Target: Acyl carrier protein (bacterial), MNSREKIRHFVVDNFLFGEDSSLKWDTSFLDDGIVDSTGILELVAFLESEFGVRIADDELVPDNLDSINKVARFIDRKLGGEPLQLSPSLMIA
Starting binder, a nanobody: QVQLVETGGGLVQAGGSLRLSCVASGGTSSIQNIGWFRQAPGKERDFVAGILFESGNLYYQDSVKGRFTISRDNAKNTVYLQMNSLKPEDTAVYYCKARLLLLSGGVTAVNVWGRGTLVTVSS

Everything said here about structure or binding is a computed prediction, and nothing has been measured. Residues are numbered sequentially along each chain.

### Trial 1: p.Ser55Leu + p.Arg99Thr

The first trial joins two mutations in the binder. Ser55, in CDR2, only grazes the target's Gly33. Arg99, in CDR3, does much more: it hydrogen-bonds to and rests against the target's Asn14, and forms a salt bridge with Glu42.

Mutation: p.Ser55Leu + p.Arg99Thr | predicted binding call: weakened relative to the running best, which is still the starting design. Neither new side chain settles into a dependable modelled position, so there are no new contacts to compare. A likely contributor is the lost positive charge opposite Glu42, since threonine cannot form a salt bridge, but the pair does not separate this from the effect of Leu55.

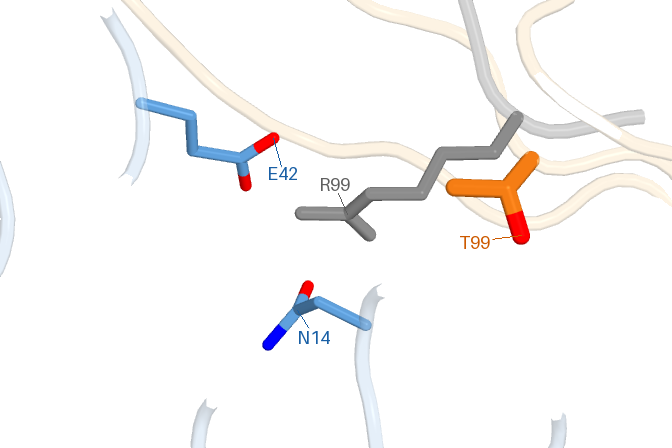
Close-up of p.Arg99Thr, with the old side chain in gray, the new one in orange and the target's Asn14 and Glu42 in blue. Here and below, any dashes link polar atoms that lie close in one sampled model; the text goes by what most predictions agree on, which may be fewer bonds.

### Trial 2: p.Asn33Glu + p.Tyr59Arg

Asn33 in CDR1 lies against the target's Phe17. Tyr59 in CDR2 covers Leu16 and Phe17. Both mutations put a charged side chain where a neutral one was.

Entry for the p.Asn33Glu + p.Tyr59Arg variant of this binder. Predicted verdict: impaired binder. The running best stays as it was. The model gives no reliable placement for Glu33 or Arg59. One inference is that charged groups suit the greasy surface of Leu16 and Phe17 poorly, though the trial cannot say which mutation matters more.

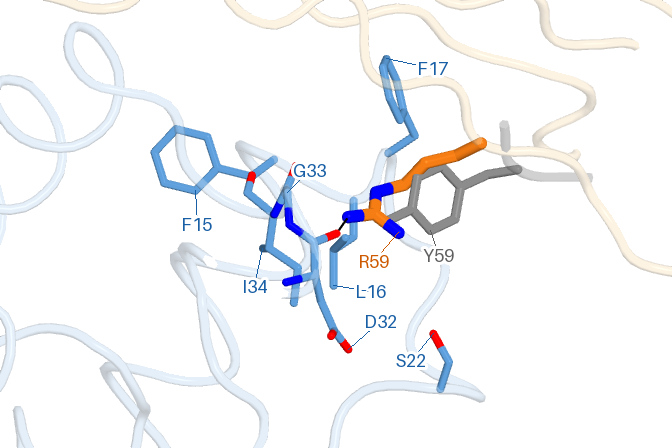
Close-up of p.Tyr59Arg near the target's Leu16, Phe17 and neighboring residues.

### Trial 3: p.Glu54His

This mutation stands alone. Glu54 in CDR2 sits against the target's Asp36, a residue of the same negative charge, while its side chain hydrogen-bonds to the backbone of the target's Ser37.

The p.Glu54His change seems to help, and by a large predicted margin; it is carried forward as the new running best. His54 still lies against Asp36, but the hydrogen bond to Ser37 is gone, as is one between the binder's Gln32 and the target's Thr38. Since the gain comes despite two lost hydrogen bonds, the probable reason is relief of the repulsion between Glu54 and Asp36.

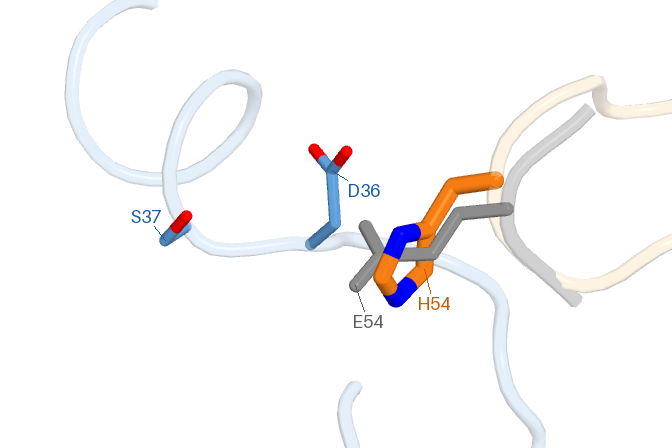
Close-up of p.Glu54His beside the target's Asp36 and Ser37.

### Trial 4: p.Ile51Val

Ile51 in CDR2 makes only marginal contact with the target's Phe17. Valine is slightly smaller and equally nonpolar.

Ile51Val in the binder: predicted to leave binding to the target about as it is. The mutation is not carried forward. Val51 keeps the same light touch on Phe17, which fits such a small change at the margin of the interface.

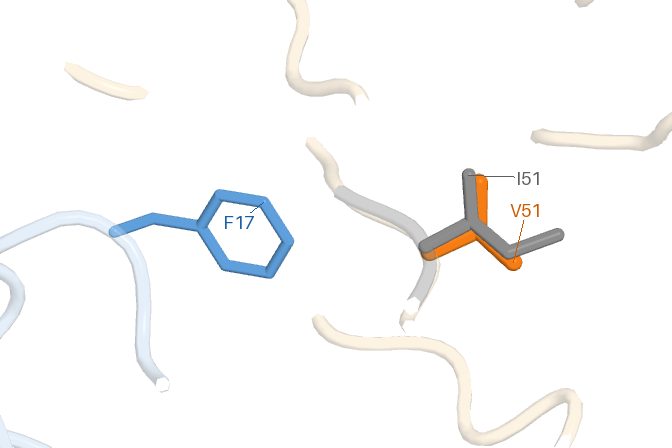
Close-up of p.Ile51Val near the target's Phe17.

### Trial 5: p.Ile51Val + p.Leu52Phe

The same valine now comes with a second mutation. Leu52 in CDR2 is a real contact residue, set against the target's Phe17 and Ile34. Phenylalanine is also hydrophobic, but larger and aromatic.

Introduce p.Ile51Val + p.Leu52Phe and what you get is a large predicted decline in binding. The running best is kept. Neither side chain has a trustworthy modelled position. Because p.Ile51Val does nothing on its own, the loss probably stems from Phe52, perhaps because the ring is too bulky for the space leucine fills.

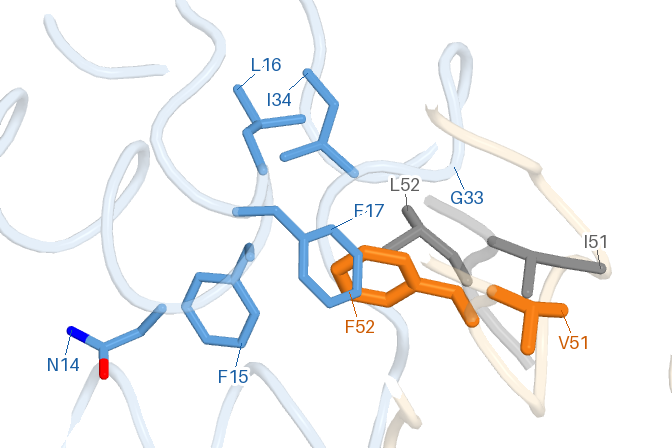
Close-up of p.Ile51Val + p.Leu52Phe, with the target's Phe17, Ile34 and nearby residues.

### Trial 6: p.Tyr59Gln + p.Leu101Phe

Tyr59 again covers the target's Leu16 and Phe17. Leu101 in CDR3 lies against the target's Thr38 and Glu42. One mutation removes an aromatic ring and the other adds one.

Mutation: p.Tyr59Gln + p.Leu101Phe | predicted binding call: far weaker relative to the running best, which stands. Neither Gln59 nor Phe101 is placed with confidence. Glutamine offers the hydrophobic Leu16 and Phe17 less than tyrosine does, which may be part of the cause, but the share due to Phe101 is unknown.

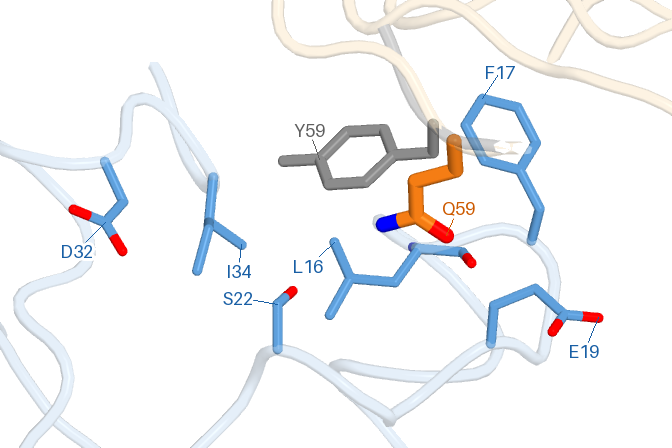
Close-up of p.Tyr59Gln near the target's Leu16, Phe17 and surrounding residues.

### Trial 7: p.Asn57Gly + p.Tyr59Phe

Asn57 in CDR2 uses its side chain to hydrogen-bond to the backbone of the target's Asp32. Glycine has no side chain to do this. At position 59, phenylalanine keeps tyrosine's ring but drops its hydroxyl.

Entry for the p.Asn57Gly + p.Tyr59Phe variant of this binder. Predicted verdict: severely impaired binder. The running best is unchanged. Phe59 still covers Leu16 and Phe17, whereas Gly57 has no steady contact with the target. The missing Asn57 hydrogen bond is the visible loss, though a cost from losing the tyrosine hydroxyl cannot be excluded.

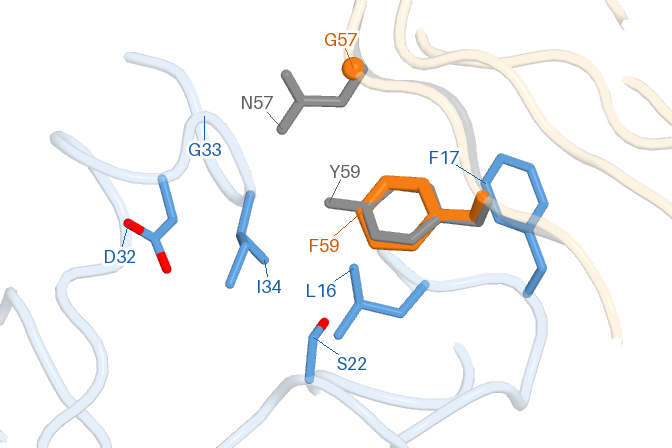
Close-up of p.Asn57Gly + p.Tyr59Phe, with the target's Leu16, Phe17, Asp32 and nearby residues.

### Trial 8: p.Gln32Asn

Gln32 in CDR1 has only slight contact with the target's Asp36 and Thr38 in the running best. Asparagine carries the same amide on a shorter side chain.

The p.Gln32Asn change seems to hurt, according to the prediction, and it is not carried forward. Asn32 still grazes Asp36 but no longer reaches Thr38. Elsewhere, the binder's Arg99 loses a hydrogen bond to the backbone of Asn14. The shorter side chain plausibly explains the lost Thr38 contact; why Arg99 is affected is not clear.

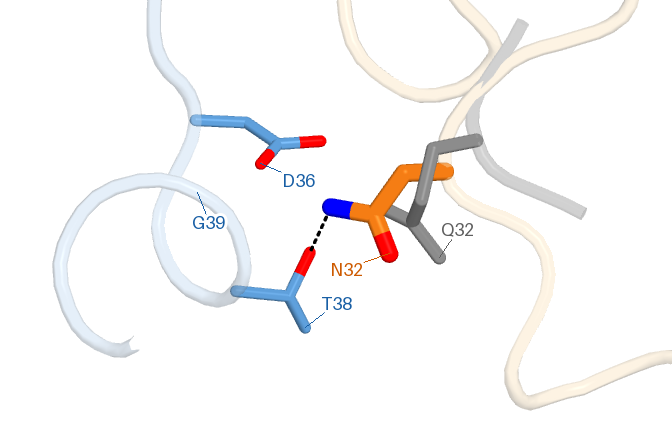
Close-up of p.Gln32Asn near the target's Asp36, Thr38 and Gly39.

### Trial 9: p.Asn57Arg

Asn57 hydrogen-bonds to the backbone of the target's Asp32. Arginine is longer and positively charged, and Asp32 is negatively charged.

Asn57Arg in the binder: predicted to weaken binding to the target. The running best keeps its asparagine. Arg57 retains the hydrogen bond to the Asp32 backbone and even adds contact with that residue, so the listed contacts do not explain the decline. Matching charges on paper is evidently not enough here.

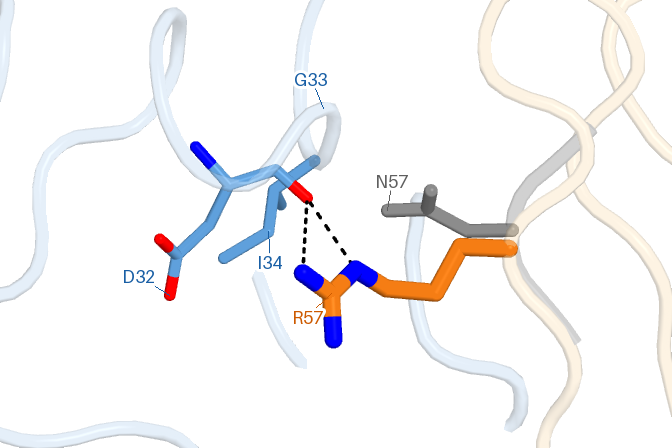
Close-up of p.Asn57Arg near the target's Asp32, Gly33 and Ile34.

### Trial 10: p.Ile34Thr + p.Leu52Pro

Ile34 in CDR1 just brushes the target's Phe17, while Leu52 lies against Phe17 and the target's own Ile34. Both mutations cut back hydrophobic side chains, and proline also restricts the backbone.

Introduce p.Ile34Thr + p.Leu52Pro and what you get is a large predicted decline in binding. The running best stays in place. Neither new residue has a dependable modelled position. Losing leucine's hydrophobic bulk next to Phe17 and Ile34 is a reasonable suspect, but the two mutations are not separated.

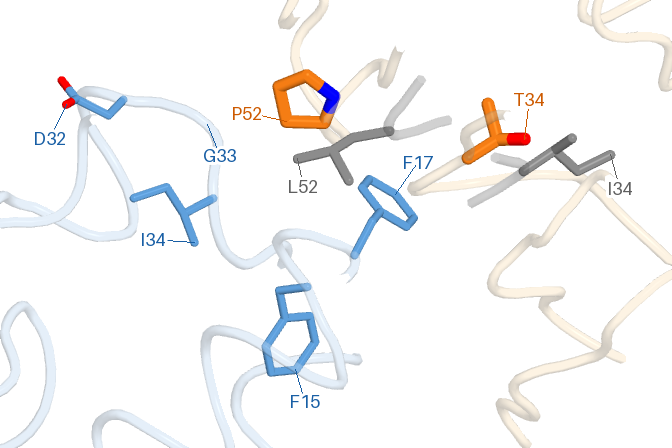
Close-up of p.Ile34Thr + p.Leu52Pro, with the target's Phe17, Ile34 and nearby residues.

### Trial 11: p.Asn33Ser + p.Ala109Ser

Asn33 lies against the target's Phe17, and Ala109 in CDR3 only skims Glu42. The first mutation shortens a polar side chain; the second adds a hydroxyl.

Mutation: p.Asn33Ser + p.Ala109Ser | predicted binding call: improved relative to the running best. Both mutations are carried forward. Ser33 keeps the Phe17 contact, and Ser109 now hydrogen-bonds to the target's Asn14 and Glu42. Arg99 gains contact with Phe15 but loses a hydrogen bond to Asn14. The new bonds from Ser109 may well help, though the pair leaves the credit shared.

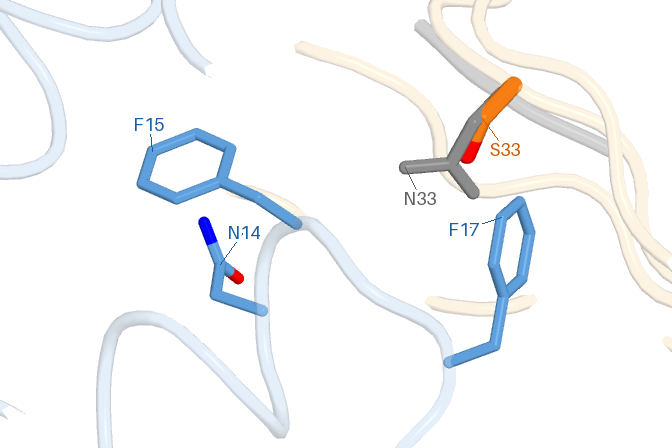
Close-up of p.Asn33Ser near the target's Asn14, Phe15 and Phe17.

### Trial 12: p.Ile51Glu + p.Val107Pro

Ile51 makes its usual light contact with Phe17. Val107 in CDR3 lies against the target's Leu41 and Glu42. One mutation brings in a negative charge, the other a rigid proline.

Entry for the p.Ile51Glu + p.Val107Pro variant of this binder. Predicted verdict: improved binder, and the new running best. Glu51 still only skims Phe17. Pro107 keeps Leu41 and Glu42 and adds Ala45. Ser109 now hydrogen-bonds to Glu42 through its backbone as well, but loses its bond to Asn14. The wider contact at Pro107 is a possible reason; neither mutation was tested alone.

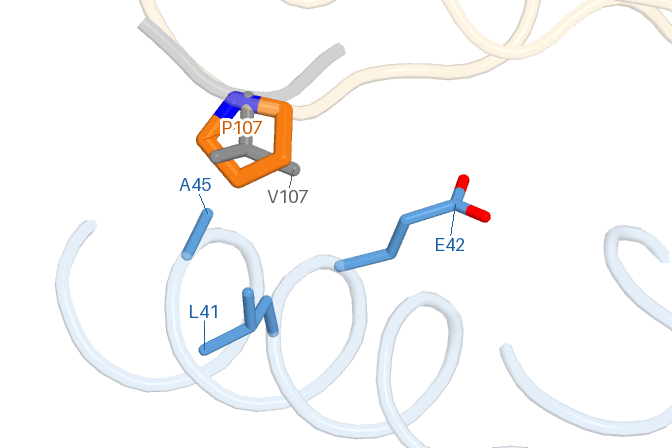
Close-up of p.Val107Pro against the target's Leu41, Glu42 and Ala45.

### Trial 13: p.Ile34Asn + p.Arg99Gly

Ile34 grazes Phe17. Arg99 now hydrogen-bonds to the backbone of Asn14, lies against Asn14 and Phe15, and keeps its salt bridge with Glu42. Glycine removes that whole side chain.

The p.Ile34Asn + p.Arg99Gly change seems to hurt, with a large predicted loss, and the running best stays. Neither residue is placed reliably. Loss of the arginine's charge opposite Glu42 likely contributes, though Asn34 may add to the damage.

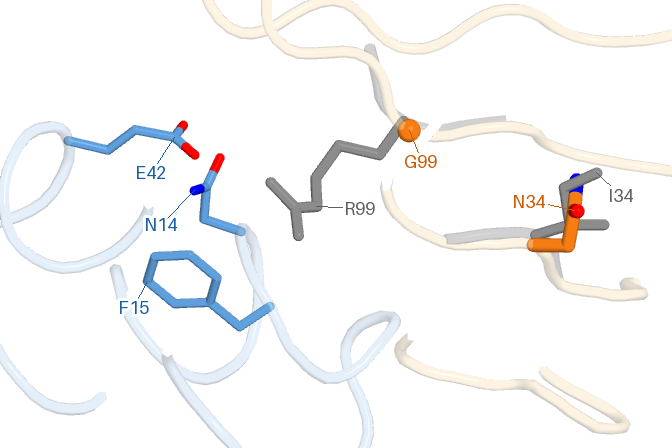
Close-up of p.Ile34Asn + p.Arg99Gly, laid onto the earlier design's pose, with the target's Asn14, Phe15 and Glu42.

### Trial 14: p.Pro107Tyr + p.Thr108Tyr

Pro107 touches Leu41, Glu42 and Ala45, and its neighbor Thr108 has a slight contact with Glu42. Both become large and aromatic.

Pro107Tyr + p.Thr108Tyr in the binder: predicted to leave binding to the target about as it is. Neither mutation is carried forward. Tyr107 holds on to Leu41 and Glu42 but gives up Ala45, and Tyr108 still makes only slight contact with Glu42. With most contacts kept, a similar result is unsurprising.

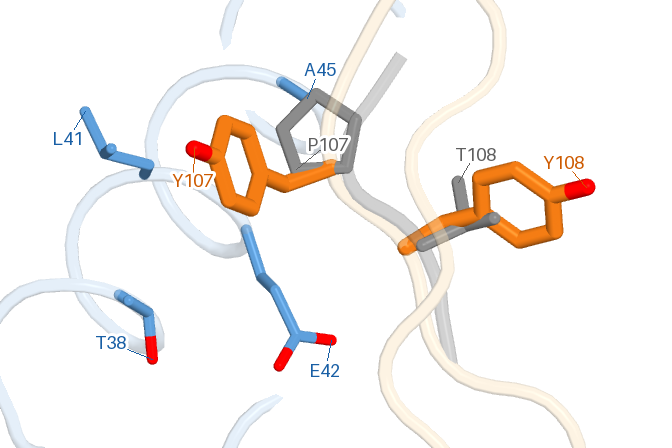
Close-up of p.Pro107Tyr + p.Thr108Tyr near the target's Thr38, Leu41, Glu42 and Ala45.

### Trial 15: p.Ser55Thr

In the running best, Ser55 sits against the target's Gly33 and its side chain hydrogen-bonds to that residue's backbone. Threonine keeps the hydroxyl and adds a methyl group.

Introduce p.Ser55Thr and what you get is a large predicted decline in binding. Serine stays. Thr55 still touches Gly33 but loses the hydrogen bond. Other binder contacts go too: His54 with Val35, Asn57 with the Gly33 backbone, and Pro107 with Ala45. The extra methyl may simply be too much bulk at this close contact.

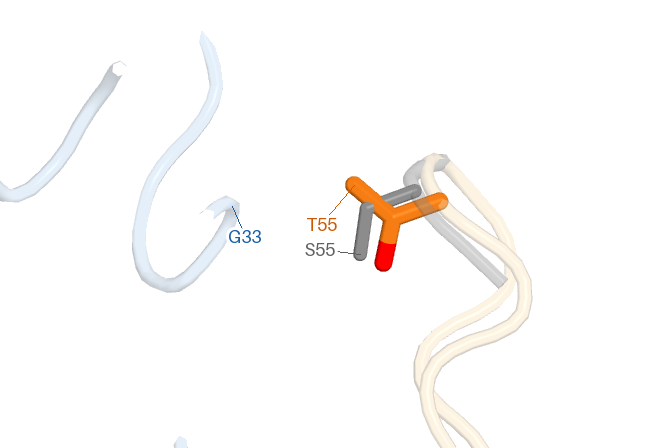
Close-up of p.Ser55Thr beside the target's Gly33.

### Trial 16: p.Tyr59Asn

Tyr59 now rests mainly on the target's Leu16. This mutation tests the position alone, replacing a large aromatic side chain with a small polar one.

Mutation: p.Tyr59Asn | predicted binding call: far weaker relative to the running best, which is retained. Asn59 touches Phe17 instead of Leu16. His54 shifts to Thr38, losing Val35 and its bond to the Gly33 backbone, and Ser55 loses its Gly33 bond as well. Ser109 regains a hydrogen bond to Asn14, yet the total is still worse. The likely cause is the loss of tyrosine's large aromatic surface.

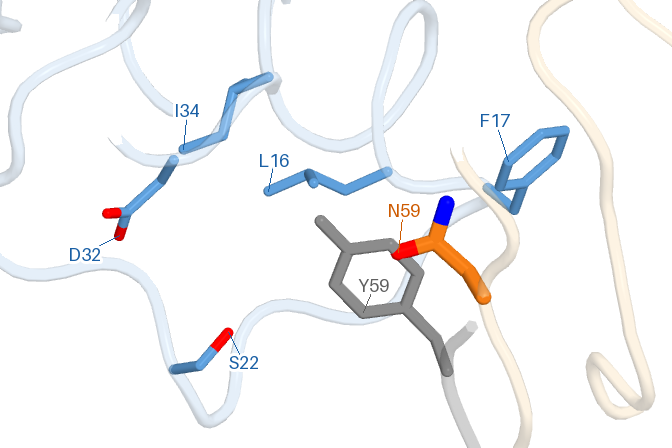
Close-up of p.Tyr59Asn near the target's Leu16, Phe17 and surrounding residues.

### Trial 17: p.Ser109Asp

Ser109 hydrogen-bonds to the target's Glu42 through both its backbone and its side chain. Aspartate is similar in size to asparagine but negatively charged, like Glu42.

Entry for the p.Ser109Asp variant of this binder. Predicted verdict: severely impaired binder. The running best keeps serine. Asp109 loses both bonds to Glu42 and only skims Asn14, while Pro107 loses Leu41, Glu42 and Ala45. New hydrogen bonds from Gln32 to Thr38 and from the Leu102 backbone to Glu42 do not make up for this. Repulsion between Asp109 and Glu42 is the probable reason.

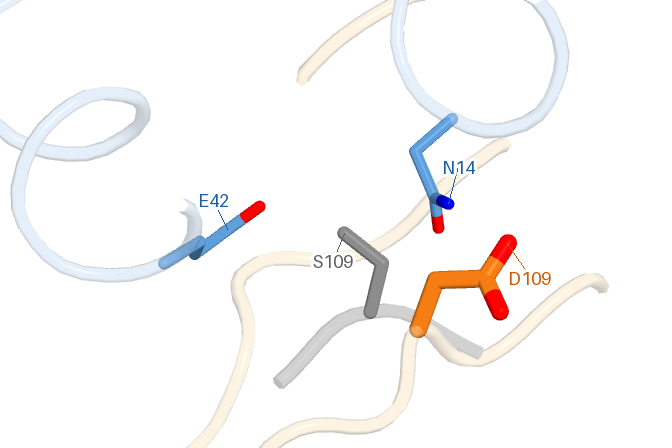
Close-up of p.Ser109Asp near the target's Asn14 and Glu42.

### Trial 18: p.Ser33Gln

Ser33 rests against Phe17. Glutamine is longer, and still polar and uncharged.

The p.Ser33Gln change seems to hurt, again by a large predicted margin, so it is not carried forward. Gln33 keeps Phe17 and gains a hydrogen bond to the backbone of Asn14. Meanwhile Pro107 loses Ala45 and Ser109 loses its backbone bond to Glu42. The longer side chain may disturb the fit of CDR3, but the contacts do not prove it.

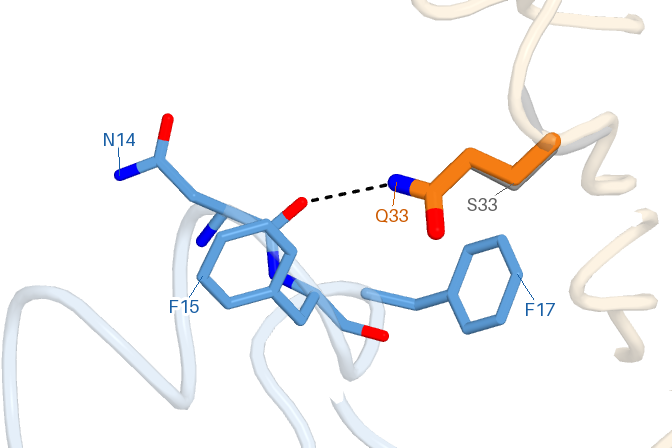
Close-up of p.Ser33Gln near the target's Asn14, Phe15 and Phe17.

### Trial 19: p.Leu52Ala + p.Pro107Gly

Leu52 covers Phe17 and Ile34; Pro107 covers Leu41, Glu42 and Ala45. Both mutations strip away most of a contacting side chain.

Leu52Ala + p.Pro107Gly in the binder: predicted to weaken binding to the target greatly. The running best remains. Neither residue has a dependable modelled position. Reduced hydrophobic contact at two places is a natural explanation, without showing which matters more.

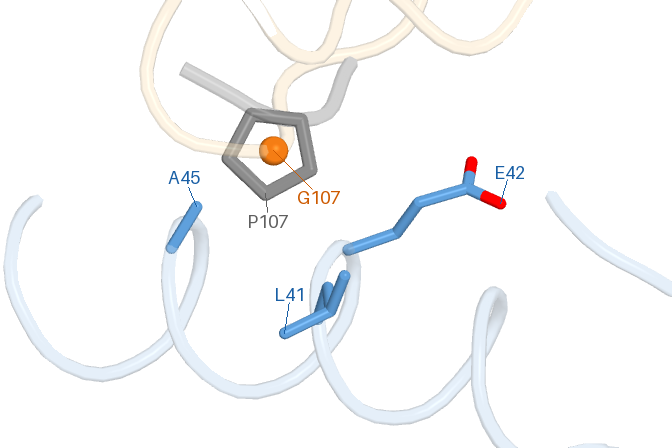
Close-up of p.Pro107Gly near the target's Leu41, Glu42 and Ala45.

### The overall best and what the target wants

The overall best is the design from trial 12. It carries p.Asn33Ser, p.Ile51Glu, p.Glu54His, p.Val107Pro and p.Ala109Ser, and is predicted to bind far better than the start.

Final binder: QVQLVETGGGLVQAGGSLRLSCVASGGTSSIQSIGWFRQAPGKERDFVAGELFHSGNLYYQDSVKGRFTISRDNAKNTVYLQMNSLKPEDTAVYYCKARLLLLSGGPTSVNVWGRGTLVTVSS

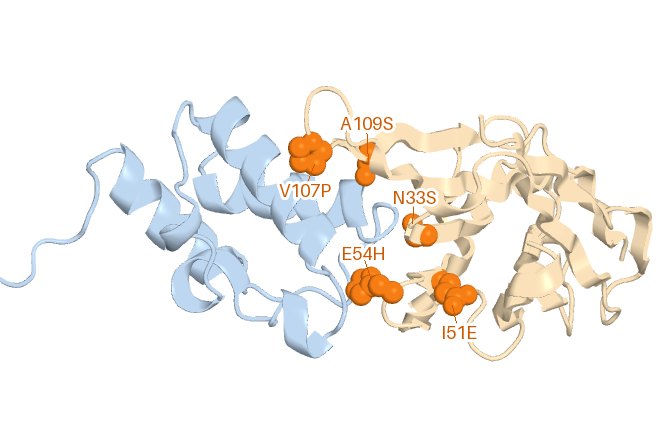
The whole final complex, with the target in pale blue, the binder in pale orange and the side chains that differ from the start as orange spheres.

The predictions favor hydrophobic side chains facing the target's Leu16, Phe17 and Ile34. Tyrosine is the safest choice at 59: asparagine alone is costly, and arginine, glutamine and phenylalanine all appear in losing pairs. Leucine is favored at 52, where phenylalanine, proline and alanine also lose in pairs. Phe47, never varied, touches Phe17 and Glu19.

Around Asp32 to Asp36, the predictions favor small or neutral polar groups and no added negative charge. Histidine at 54 is the clearest single gain. Serine at 55 suits the tight contact with Gly33, where even threonine is too much. Asparagine at 57 is better than arginine, and probably better than glycine.

Near Asn14 and Glu42, the predictions favor keeping Arg99 for its positive charge, though both of its replacements were tested in pairs. Serine suits 109, and aspartate there should be avoided. Position 107 accepts proline or, alongside Tyr108, tyrosine; glycine is doubtful. Leu101 is best left alone, since its only replacement came in a losing pair.

In CDR1, a short serine at 33 is favored over glutamine, and Gln32 over asparagine. Position 51 is forgiving: valine changes nothing, and glutamate is tolerated in a winning pair.